User: A cysteine in a loop, just ahead of a helix, marks a site on a glutaredoxin from Alphaproteobacteria. What does a nanobody need to bind there?

The target sequence: MSGIHEFIDNEVKTNDVVLFMKGTPQFPQCGFSGQVVQILDYLGVDYKGVNVLADAEIRQGIKDYSNWPTIPQLYVKGEFVGGCDIVREMFQSGELQTHLQGQGVAVRGAA

The starting nanobody: QVQLVETGGGLVQPGGSLRLSCTASGFNVINSIMNWVRQAPGKGLEWLSRILYIEGFTKYADSVKGRFTISRDNAKNTLYLQMNSLQPDDTAVYFCARLSFDYYDENSLYYSWGQGTQVTVSS

Reply: All structures and binding outcomes here are computed estimates, and none is measured. Numbering is sequential along each chain, without an antibody scheme. The starting nanobody, our initial running best, has no reliable predicted placement on the target.

User: What is the expected binding outcome of N107→S in CDR3?

Reply: Probably improved binding, so it becomes the running best. The nanobody now settles into place, with S107 lying against target F32 and making a main-chain hydrogen bond to the backbone of target G31. The smaller side chain may let the two backbones approach.

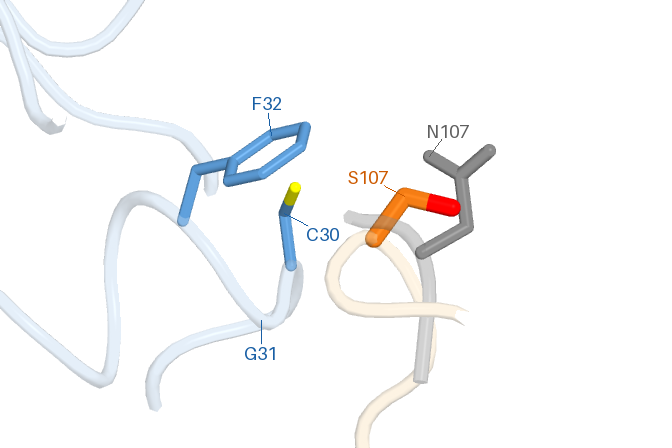
N107→S beside target C30, G31 and F32, with the old side chain gray, the new one orange and target residues blue. These views use one predicted model apiece and draw its polar contacts as dashes; only those that persist from model to model count as bonds in the text.

User: How does Y111→M in CDR3 stack up against the running best?

Reply: Far behind it in predicted binding. Y111 rests on target F27 and hydrogen-bonds to the backbone of target P28, whereas the variant has no dependable pose. Methionine lacks both the ring and the hydroxyl, which probably explains the loss.

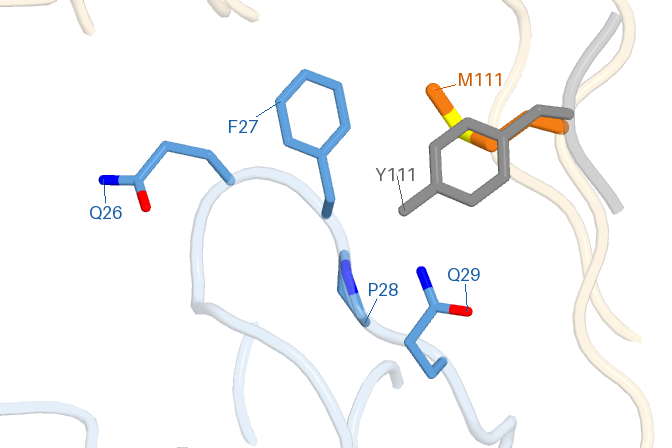
Y111→M with target Q26, F27, P28 and Q29.

User: Would S108→K in CDR3 make binding worse or better?

Reply: Better, as modelled, and the mutation is carried forward. Serine and lysine both just graze target G31, so the contacts do not explain the gain.

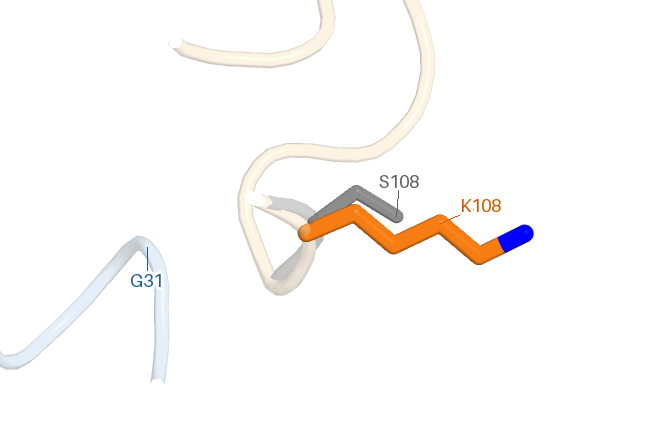
S108→K next to target G31.

User: In short, what is the expected effect of L109→D in CDR3?

Reply: It is expected to diminish binding sharply. L109 lies across target P28, Q29, C30 and G31, and with aspartate no convincing complex forms. Burying a charge where a hydrophobic side chain sat is likely costly.

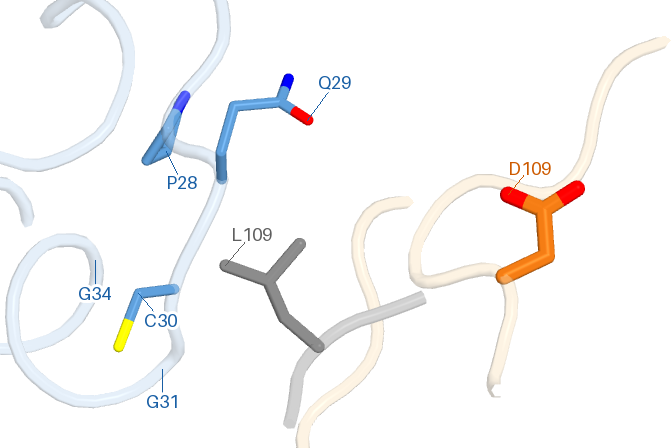
L109→D, laid onto the earlier design's pose, with target P28 to G31 and G34.

User: Would L99→I in CDR3 tighten or loosen the grip?

Reply: Neither, the prediction suggests, so L99 stays. Isoleucine leans on target P28, which leucine only brushes, but binder L109 loses its contact with target Q29. The two changes may cancel.

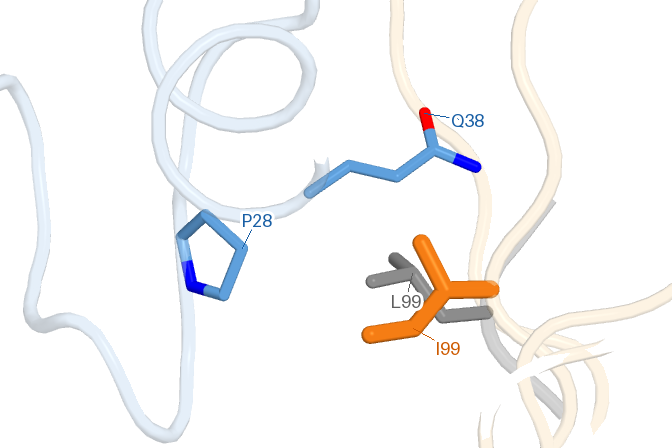
L99→I with target P28 and Q38.

User: Would you keep L109→F or drop it?

Reply: Drop it; predicted binding suffers badly. Leucine's fit against the target loop from P28 to G31 gives way to an uncertain placement. Phenylalanine is hydrophobic too, so shape and size appear to matter here.

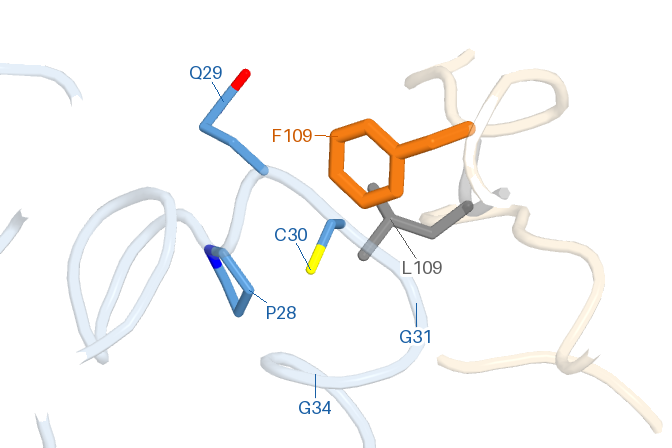
L109→F with target P28 to G31 and G34.

User: What outcome is expected from Y53→D and F57→Y together in CDR2?

Reply: Probably improved binding, and both join the running best. Y53 has no consistent contact, while D53 hydrogen-bonds to Q38 on the target helix. Either ring at binder position 57 sits against target Y42 and R108. The new bond is a plausible cause, but this step does not separate the mutations.

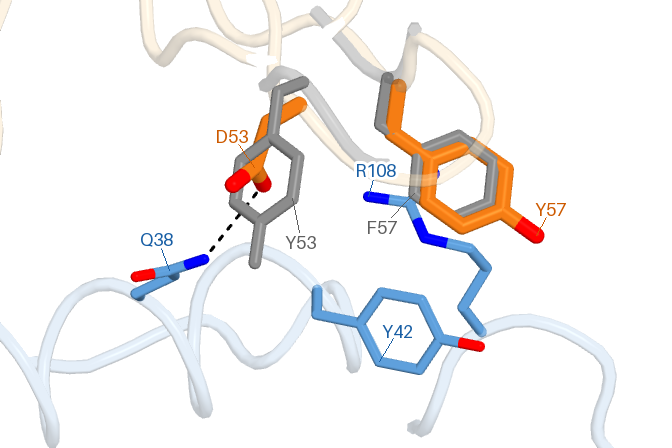
Y53→D and F57→Y with target Q38, Y42 and R108.

User: How does K108→Y compare with the running best?

Reply: Behind it in computed binding, so lysine stays. Both residues only skim target G31. Nearby, binder E106 gains a hydrogen bond to target Q35, loses its backbone bond to target F32 and moves away from target D85. The ring may shift CDR3 without adding a useful contact itself.

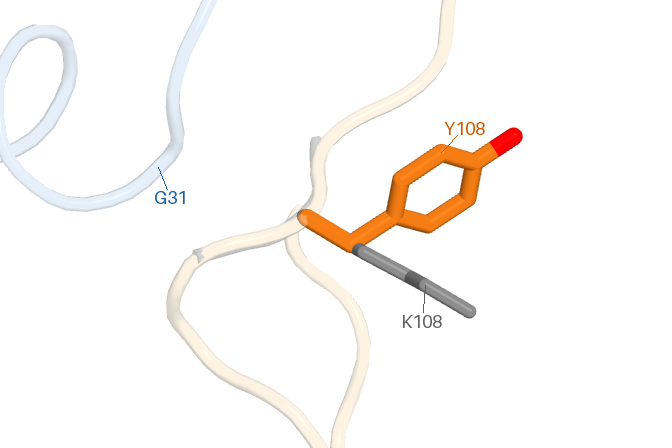
K108→Y next to target G31.

User: Would E106→A in CDR3 make this a worse or a better binder?

Reply: Neither, by the prediction, and E106 stays. Glutamate forms a salt bridge with target R88 but also sits near the like charge of target D85. Alanine gives up both, keeps the packing and backbone bond with target F32, and adds a hydrogen bond from its backbone to target Q35. The charge seems to bring little net benefit.

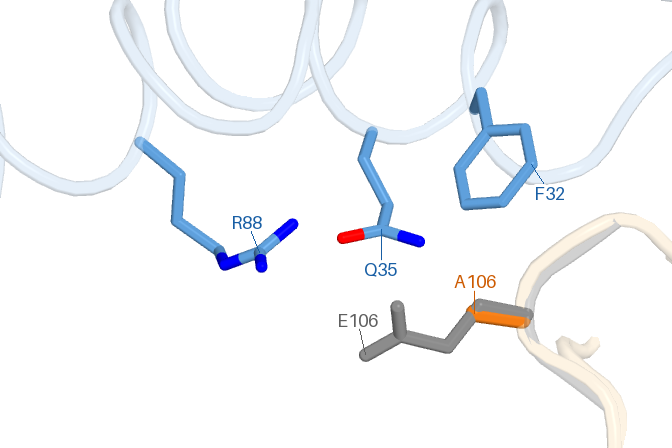
E106→A with target F32, Q35 and R88.

User: Briefly, what should L109→F do now that CDR2 has changed?

Reply: It is again expected to diminish binding greatly. This time phenylalanine covers the same target residues as leucine, P28 to G31, but binder E106 loses its backbone bond to target F32, its salt bridge to target R88 and its closeness to target D85. The larger ring may fit only by displacing neighboring parts of CDR3.

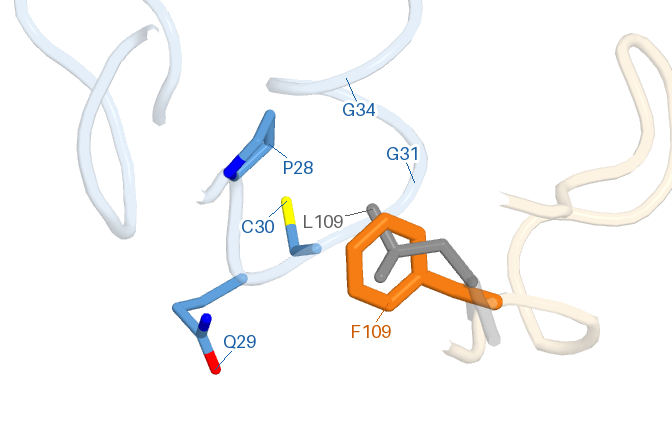
L109→F with target P28, Q29, C30, G31 and G34.

User: Would L52→W in CDR2, together with L109→V, tighten or loosen the grip?

Reply: Loosen it, as modelled, so both leucines stay. L52 contacts target D41 and Y42, while tryptophan keeps only D41. Valine holds target Q29 and C30 but no longer reaches P28 or G31. Binder I54 also loses target Y42, although binder L99 gains target P28. Thinner packing at either site could be responsible.

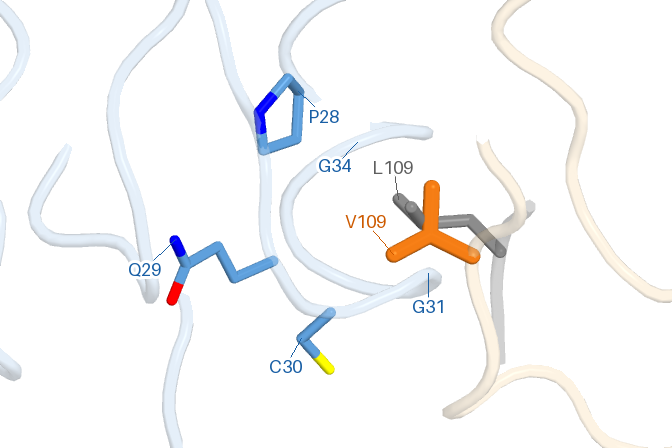
L109→V with target P28 to G31 and G34.

User: Would you keep or drop a variant with L52→F and Y111→V?

Reply: Drop it; computed binding falls steeply. No trustworthy pose remains to replace the contacts of L52 with target D41 and Y42, or of Y111 with target F27 and P28. The earlier methionine result suggests that losing Y111 could suffice, but neither mutation is isolated here.

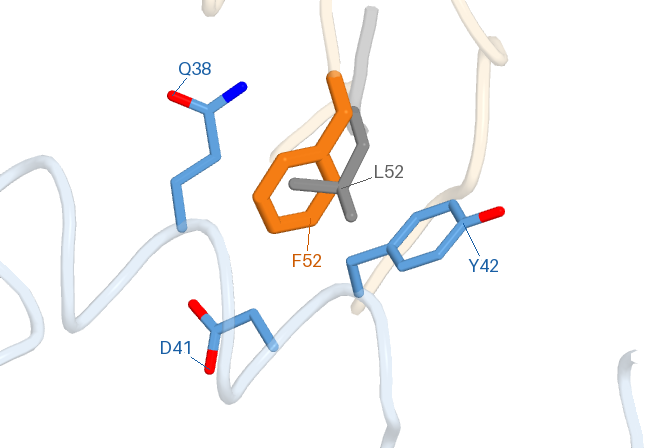
L52→F with target Q38, D41 and Y42.

User: What is the expected outcome of Y57→V?

Reply: Probably improved binding, making this the running best. Valine keeps the tyrosine's contacts with target Y42 and R108, and binder E55 gains a hydrogen bond to that same Y42. A compact side chain may give CDR2 room to settle against the helix.

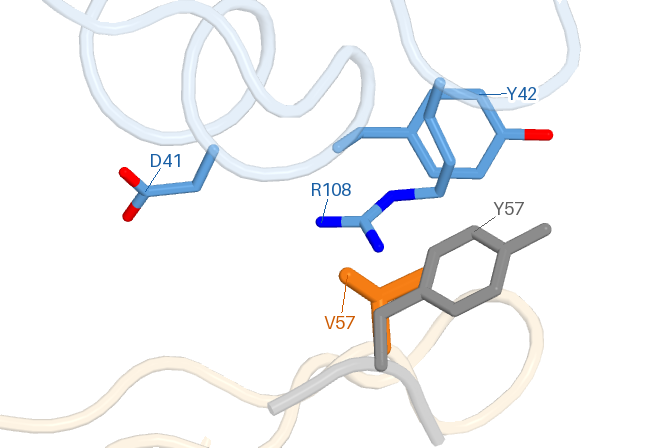
Y57→V with target D41, Y42 and R108.

User: Where does I33→V in CDR1 stand against the running best?

Reply: Roughly level in predicted binding, and I33 stays. Both branched side chains rest on target Q38. Binder E106 loses its backbone bond to target F32 at no evident cost, so that bond alone probably does not explain other setbacks.

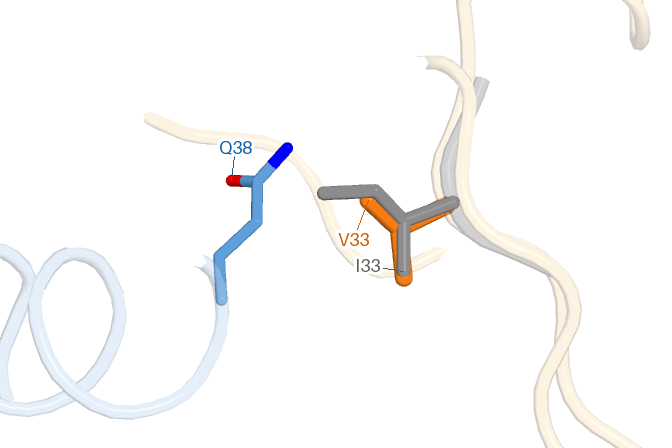
I33→V next to target Q38.

User: Would L52→R leave binding worse or better?

Reply: Much worse, according to the prediction. Arginine hydrogen-bonds to the backbone of target Q38 but gives up leucine's packing against target D41 and Y42, and forms no salt bridge with D41. Binder I54 and V57 also lose target Y42 and R108, respectively. A long, charged side chain seems to disrupt this hydrophobic cluster.

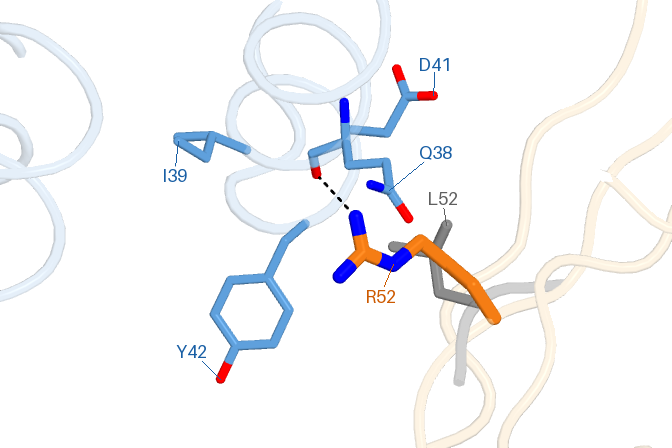
L52→R with target Q38, I39, D41 and Y42.

User: What effect is expected from F101→T in CDR3?

Reply: It is expected to weaken binding severely. F101 spans G31, G34, Q35 and Q38 on the target helix, while threonine makes no lasting contact. Binder E106 also comes away from target F32 and D85. Glycines leave a helix face open, which probably suits a broad ring and lies beyond threonine's reach.

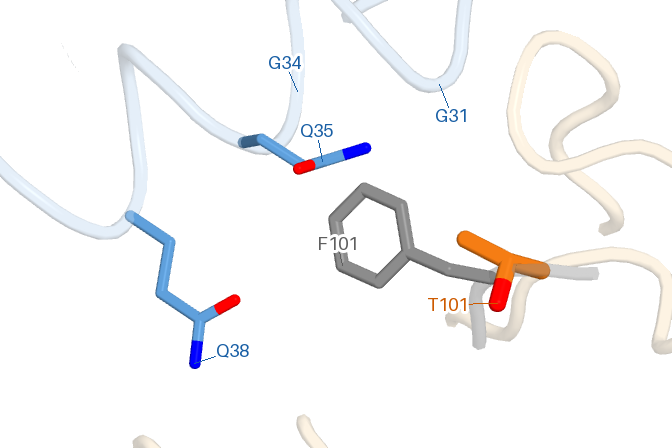
F101→T with target G31, G34, Q35 and Q38.

User: Would Y111→N tighten or loosen the hold on the target?

Reply: Loosen it greatly, as computed, so Y111 stays. With tyrosine's contacts to target F27 and P28 removed, the nanobody cannot be placed reliably. Asparagine can donate a hydrogen bond, but presumably lacks the reach and aromatic surface needed.

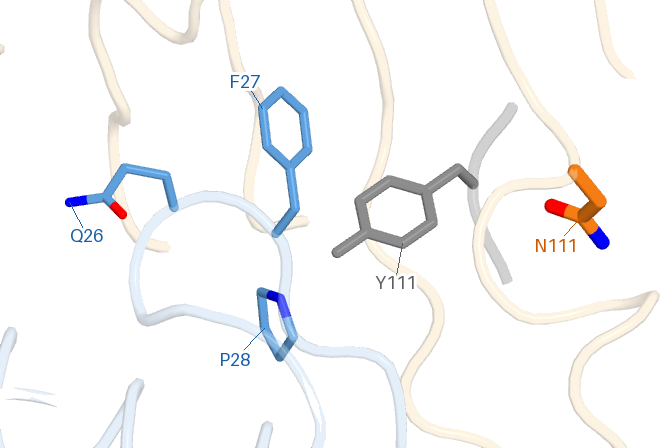
Y111→N, laid onto the earlier design's pose, with target Q26, F27 and P28.

User: Which design comes out best overall?

Reply: The one carrying Y53→D, F57→V (by way of tyrosine), N107→S and S108→K. Its predicted binding is far better than the start's, and its interface is modelled with confidence.

Its sequence: QVQLVETGGGLVQPGGSLRLSCTASGFNVINSIMNWVRQAPGKGLEWLSRILDIEGVTKYADSVKGRFTISRDNAKNTLYLQMNSLQPDDTAVYFCARLSFDYYDESKLYYSWGQGTQVTVSS

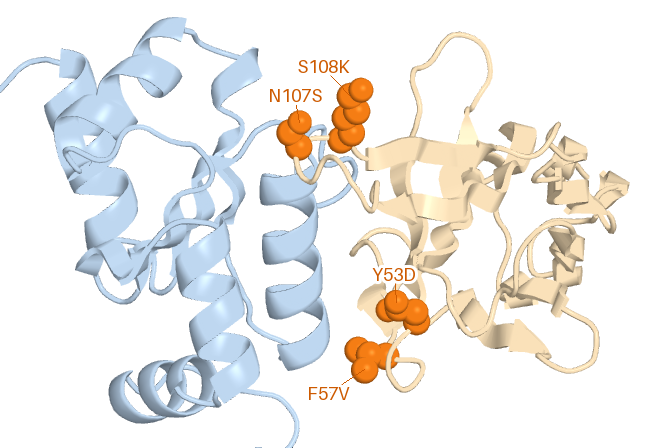
The whole final complex, with the target pale blue, the binder pale orange and side chains that differ from the start as orange spheres.

User: So what does this target want from a binder?

Reply: The predictions favor a CDR3 shaped to the target's cysteine loop and the adjoining helix. That means tyrosine at binder 111 for target F27 and P28, leucine at 109 across the loop, and phenylalanine at 101 over the helix glycines. They also favor a small serine at 107, whose backbone pairs with target G31.

In CDR2, they favor moderately sized aliphatic residues, L52, I54 and V57, around target Y42, with binder E55 adding a hydrogen bond. Binder R50 and K59 form salt bridges with target D41, and framework V37 and W47 cover target F27, although no step tests those residues.

Binder K108 is favored for unclear reasons. Binder D53 is never tested alone, and its bond to target Q38 is not among the final contacts. Binder positions 33 and 99 tolerate the conservative swaps tried, and 106 tolerates alanine.

The predictions argue against charge or an aromatic ring at binder 109, arginine at 52, and removing the rings at 101 or 111. An added hydrogen bond is not expected to make up for disrupted packing around target Y42.